# Substitutions in a minibinder against a kinase/pyrophosphorylase

The target was a kinase/pyrophosphorylase from Gammaproteobacteria.

Target sequence: MKRTAFFISDGTGLTAETLGHSLLAQLENITFTKLTCPYIETAEKARAMVQQINTAAEKDGGRPIIFDTLVNQEIRDILAESNGFM

Starting binder sequence: PSKVERYKKRILELFKKYGFTPEEQKEHFPDFFEGKLSEKELEDLVFILENNLNAYLDFAEEVENQ

Backbone model:
């Protein structure tokens, strides 16, 4: 099956990507499109991410997984409105 | 216990919650087991594991049922 993984960070995204890759390695029989999304530090950027997440869900026919290193709960709450696992 | 000891204990608890075997833990988190992580890095690892646990478990459950 095909799925999308979003590595979302308010910084460079390197930590989210590294940890997410290690976690995804445990899951078998899945082909991941992996997207590193840095500098998601505003509500405007978070809402744009929701659109991308929802589009990936439709395209794959299955909900993406979201790995984030965000500290701002308001931004996390916006992303949680998406059709992704968070 | 020290902050370092609390963080290490919590990380091991989280690895079990993710369902990682001891071998998988060492394969994917070698710097943790080799004692190479600073107190700040341990704190960050706790945060990341806690923050993403539900997403991981929910996703894994869904794909298992597919």
């Amino acid at each position: 099956m095909k799925r999308t993984a979003f590595f979302i960070s308010d910084g460079t995204g390197l930590t989210a990507e590294t940890l997410g890759h290690s976690l995804l390695a445990q899951l078998e029989n899945i082909t991941f499109t992996k997207l590193t999304c840095p500098y998601i530090e505003t509500a405007e950027k978070a809402r744009a991410m929701v659109q991308q997440i929802n589009t990936a869900a439709e395209k794959d026919g299955g909900r993406p997984i979201i790995f984030d290193t965000l500290v701002n709960q308001e931004i996390r709450d916006i992303l949680a409105e998406s059709n992704g696992f968070m | 216990p020290s902050k370092v000891e609390r963080y290490k204990k919590r990380i091991l608890e989280l690895f079990k919650k993710y369902g990682f075997t001891p071998e998988e833990q060492k394969e994917h988190f070698p710097d943790f087991f080799e004692g190479k992580l600073s107190e700040k890095e341990l704190e960050d690892l706790v945060f990341i594991l806690e923050n993403n646990l539900n997403a991981y478990l929910d996703f894994a459950e869904e794909v298992e049922n597919q």

All structures and effects on binding were computed, and none was measured by experiment.

## The binder loop beside target Leu19

With the starting design as the template, F29A lowered predicted affinity. Binder Phe29 had rested against target Leu19 and Ser22, whereas alanine made no lasting contact. Binder His28 gained contacts nearby, but Tyr18, Phe20 and Glu24 each lost one, suggesting that removing the ring unsettled this edge of the interface.

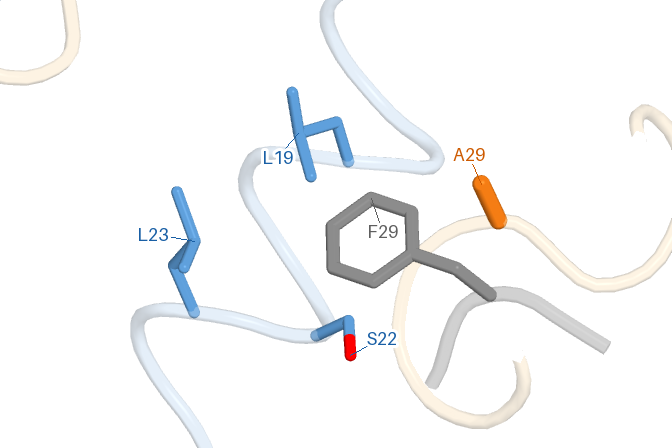
F29A, with the old side chain in gray, the new one in orange, and target Leu19, Ser22 and Leu23 in blue. Throughout, dashed lines are the polar contacts of just the one model drawn; only those that persist from model to model count as bonds in the text.

The predicted effect of F29Y with L49I was positive, and this mutant became the template. Binder Tyr29 only grazed target Leu19, as did Ile49, where leucine had made no steady contact. Binder Tyr18 and Phe20 also settled against Leu19, and Tyr18 gained a backbone hydrogen bond to target Gln26, although Phe20 and Glu24 gave up other contacts. Better burial of Leu19 may have helped, but neither substitution was isolated.

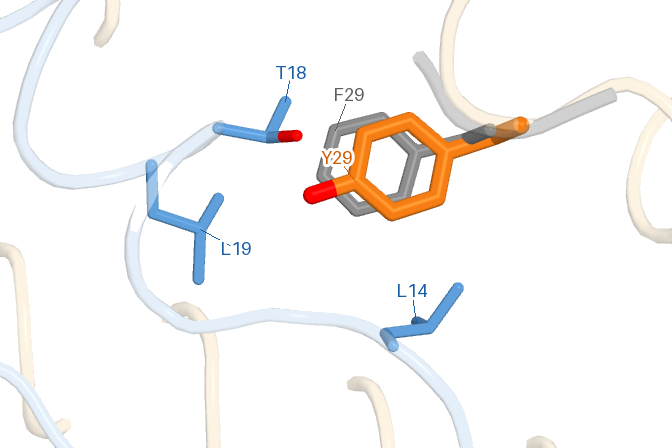
F29Y near target Leu14, Thr18 and Leu19, with the old binder overlaid on the new pose.

## The fourth helix of the binder and its neighbours

The mutant combining F47R and F59Y was predicted to bind worse. Binder Arg47 lost the ring's contacts with target Val71 and Arg76. Binder Tyr59 kept target Leu27, Phe32, Ile65 and Phe85 but lost Arg3 and Pro64. Either a positive charge near Arg76 or a hydroxyl in a largely nonpolar pocket could have been costly.

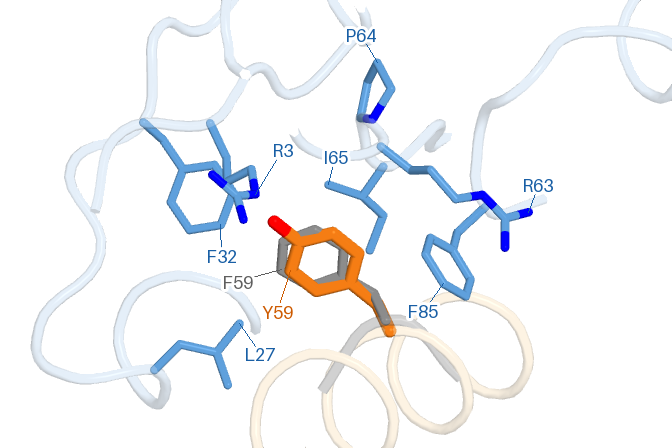
F59Y among target Arg3, Leu27, Phe32, Pro64, Ile65 and Phe85.

Engineered into the template, F47Q and F59R greatly loosened predicted binding. The complex could not be modelled reliably, so there were no new contacts to interpret. A plausible cause was the cost of burying a charge in the hydrophobic pocket that binder Phe59 had filled.

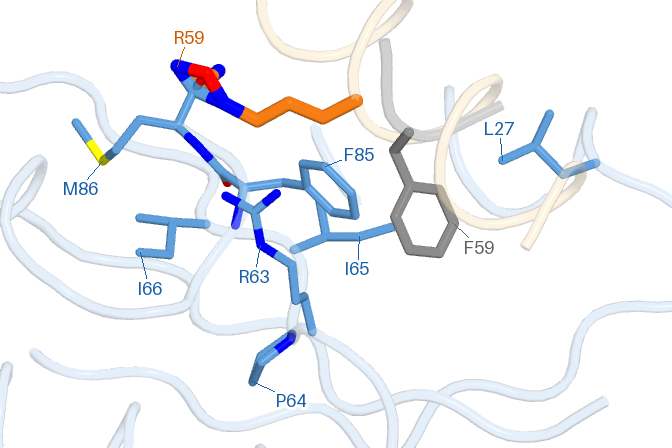
F59R with target Leu27, Pro64, Ile65, Phe85 and Met86.

Against the template, I48G with A60N sharply lowered predicted affinity. Binder Ile48 had covered target Thr69 and Val71, and glycine held neither, while binder Phe47 lost target Arg76. Binder Asn60 pressed on target Leu27, which alanine had only brushed. Glycine may have both emptied a contact and weakened the helix, though placing an amide against leucine could also have hurt.

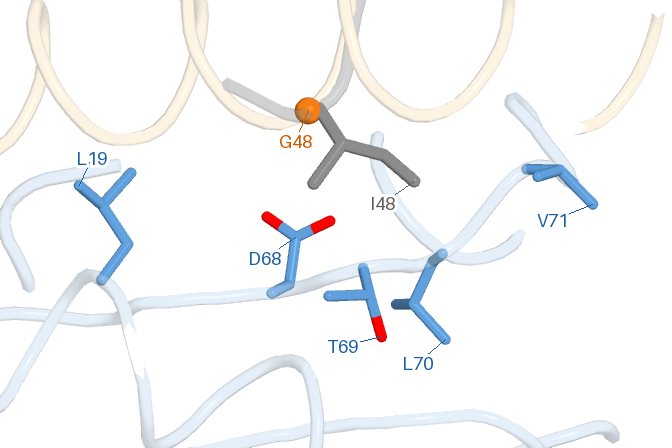
I48G beside target Leu19, Thr69, Leu70 and Val71.

The computed effect of Y56K with E62V was negative. Binder Lys56 kept tyrosine's contacts with target Leu23 and Leu27 and added a hydrogen bond to Gln26. Binder Val62 lay against target Phe85, as glutamate had. The new bond may not have repaid the loss of an aromatic ring over the leucines, or of the charge at position 62.

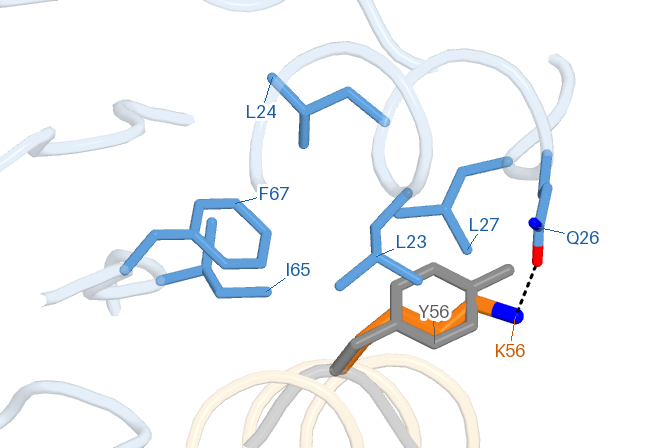
Y56K facing target Leu23, Gln26 and Leu27.

The N51Q mutant was modelled as binding worse. Binder Asn51 had lightly touched target Arg76, and the longer glutamine formed a hydrogen bond to target Asp68. Meanwhile, binder Ile48 lost target Val71. A hydrogen bond that must compete with water may have been worth less than that nonpolar contact.

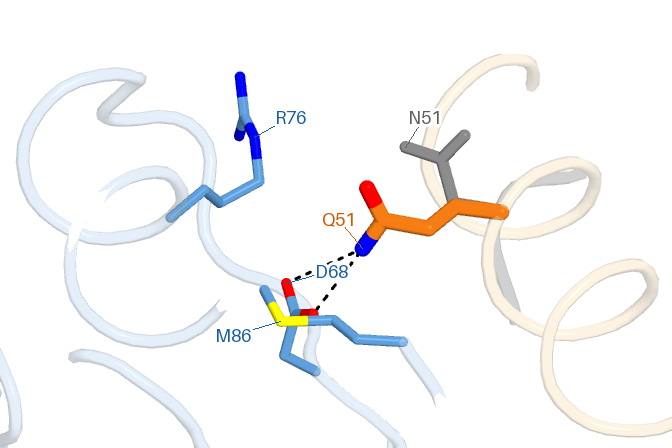
N51Q near target Asp68, Arg76 and Met86.

Introduced together, K17Y and Y56F tightened predicted binding, and both were carried forward. Binder Tyr17 just reached target Gln26, whereas lysine had had no steady partner. Binder Phe56 retained target Leu23 and Leu27. These small contact changes did not reveal whether the added ring or the removed hydroxyl mattered more.

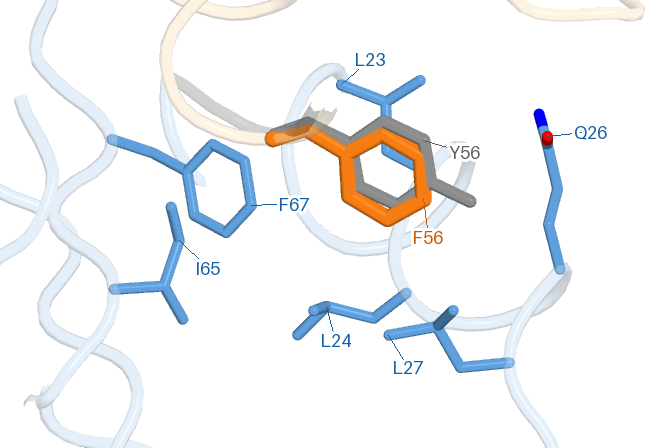
Y56F facing target Leu23, Gln26 and Leu27.

With this new template as the baseline, D58E left predicted affinity about level and was not kept. Both acidic side chains lay against target Phe85, so the extra methylene apparently offered little.

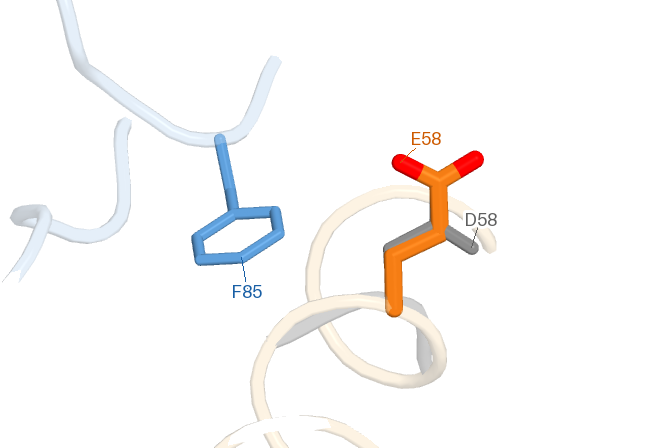
D58E beside target Phe85.

## Around the target helix from Thr15 to Gln26

The effect of Y29F on predicted binding was positive, and the restored phenylalanine joined the template. Binder Tyr29 had skimmed target Leu19, while Phe29 lightly touched both Leu19 and Thr15. Together with the alanine result, this suggested a preference for a large, fully nonpolar side chain. It also pointed to L49I as the likelier source of the gain when paired with F29Y.

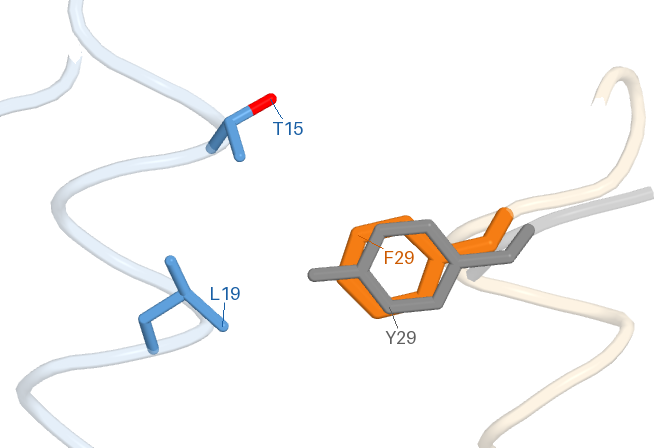
Y29F beside target Thr15 and Leu19.

The F56M mutant was predicted to bind much like the template, which stayed unchanged. Binder Met56 kept target Leu23 and Leu27 and also reached Ile65, while binder Phe59 exchanged target Pro64 for Ile30. A flexible hydrophobic chain seemed able to stand in for the ring.

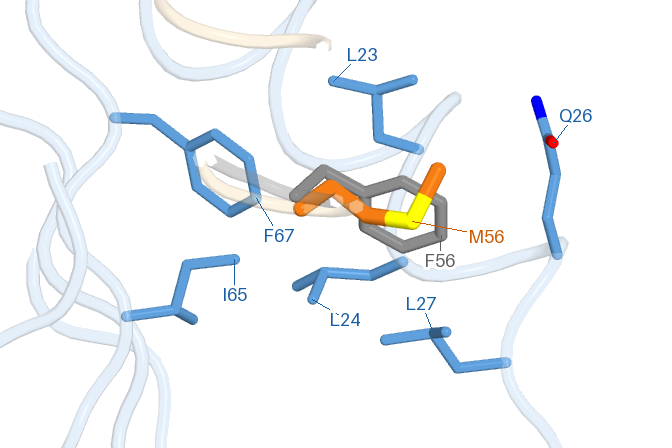
F56M among target Leu23, Leu27 and Ile65.

Built into the template, I48Y and F56Y loosened modelled binding. Binder Tyr48 still met target Thr69 and Val71, and binder Tyr56 still met target Leu23 and Leu27. However, binder Asp44 lost Val71, perhaps because the bulkier residue one helical turn away altered the fit.

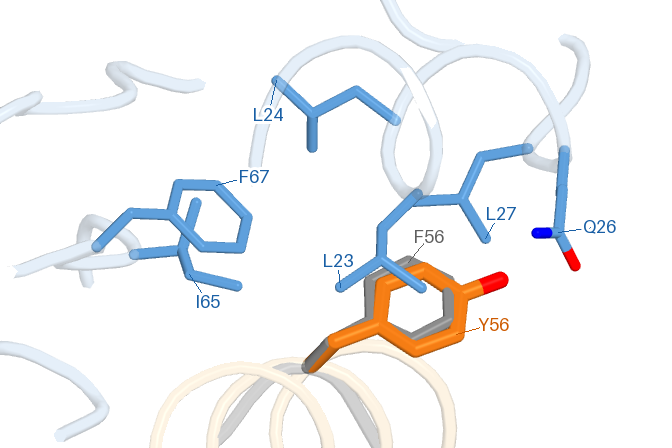
F56Y facing target Leu23, Gln26 and Leu27.

## The target Phe85 patch and other peripheral contacts

F59L with V63I kept predicted affinity near baseline, and neither was adopted. Binder Leu59 held target Arg3, Phe32, Ile65 and Phe85 but lost Leu27 and Pro64. Binder Ile63 covered target Met1 and Ile30, as valine had, and binder Glu62 switched its salt bridge from target Arg63 to Arg3. The pocket appeared to accept a smaller hydrophobic residue, at least in this pairing.

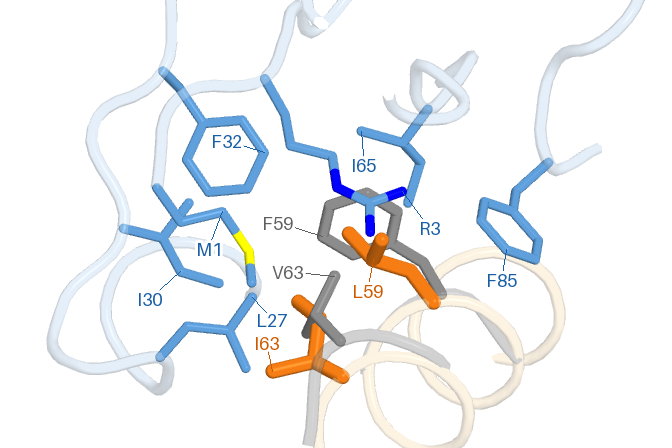
F59L and V63I among target Met1, Arg3, Ile30, Phe32, Ile65 and Phe85.

The predicted effect of Y18W with E62I was strongly negative. Binder Trp18 kept target Leu19 and Leu23 and added a hydrogen bond to Ser22. Nearby, though, binder Tyr17 lost its backbone hydrogen bond to target Gln26, and binder Ile49 lost Leu19. Binder Ile62 stayed on target Phe85 but could not form the salt bridge with Arg63. Crowding by the indole, loss of the charge pair, or both could have been responsible.

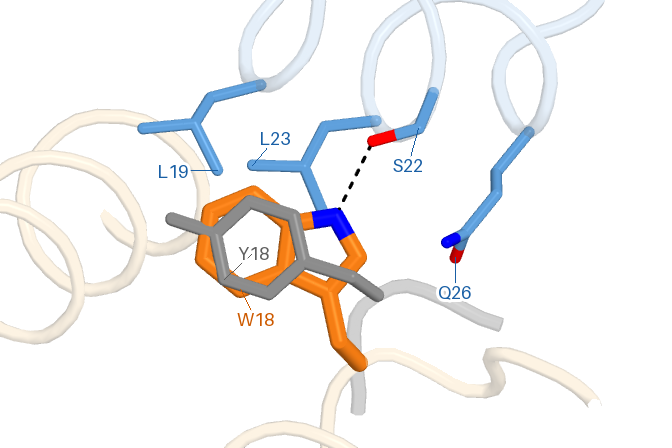
Y18W against target Leu19, Ser22, Leu23 and Gln26.

The mutant carrying F47H and E62Q was predicted to bind about as well as the template and was set aside. Binder His47 lost target Arg76, and binder Gln62 kept target Phe85 without the salt bridge to Arg63. Neither lost interaction therefore seemed essential, and the missing charge pair alone was unlikely to explain the previous mutant.

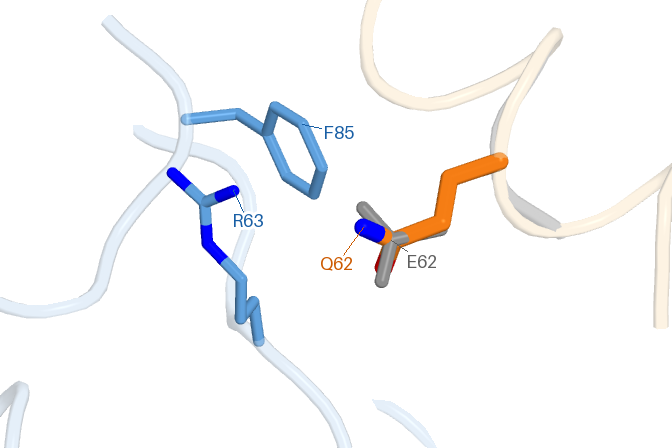
E62Q beside target Arg63 and Phe85.

Engineered into the template, F47K and F56Y roughly preserved predicted binding and were not retained. Binder Lys47 lost target Arg76, while binder Tyr56 kept target Leu23 and Leu27. This tolerance suggested that I48Y and the polar substitutions at position 59 had been the main liabilities in their respective pairs. Binder Ile48 lost target Val71 both here and in the previous mutant, so that loss alone probably did not explain N51Q.

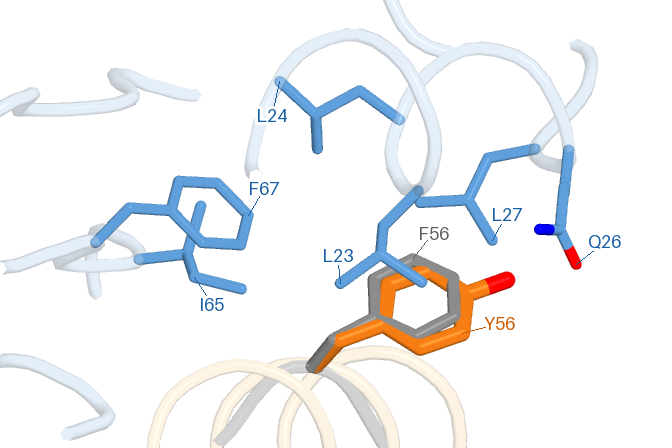
F56Y among target Leu23, Leu27, Ile65 and Phe67.

## The whole interface

The best design carried K17Y, L49I and Y56F, with Phe29 restored. It had a confidently modelled interface and was predicted to bind far better than the starting design.

Final binder sequence: PSKVERYKKRILELFKYYGFTPEEQKEHFPDFFEGKLSEKELEDLVFIIENNLNAFLDFAEEVENQ

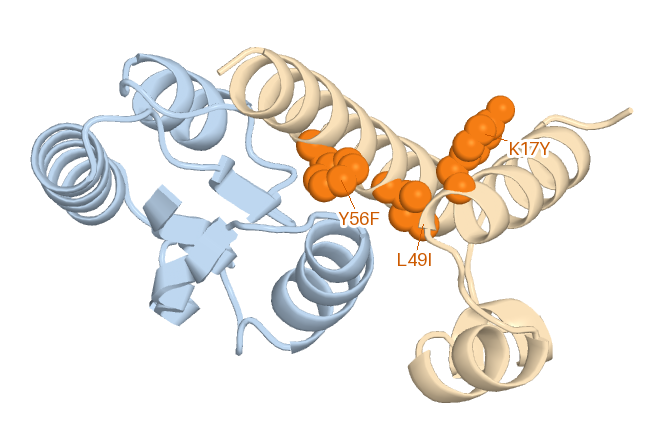
The final complex, with the target in pale blue, the binder in pale orange and side chains that differ from the start as orange spheres.

The predictions favored a hydrophobic face along the binder's fourth helix. Binder Phe59 filled the pocket lined by target Phe32, Ile65 and Phe85, with leucine tolerated alongside V63I. Position 56 covered target Leu23 and Leu27 with phenylalanine, methionine or, in one pairing, tyrosine. Ile48 suited target Thr69 and Val71. Binder Asn52, never varied, supplied a hydrogen bond to the backbone of target Asp68.

Around target Leu19, the favored binder arrangement was Tyr18, Phe20, Phe29 and Ile49, with Tyr17 reaching target Gln26. Binder positions 47, 58 and 62 appeared more forgiving, accepting histidine or lysine, glutamate, and glutamine respectively.

The predictions disfavored alanine or tyrosine at binder position 29 and glutamine at 51. With less certainty, because the substitutions came in pairs, they also argued against glycine or tyrosine at 48, lysine at 56, tyrosine or arginine at 59, tryptophan at 18, and valine or isoleucine at 62. Overall, they favored well-fitted nonpolar contact over additional side-chain hydrogen bonds.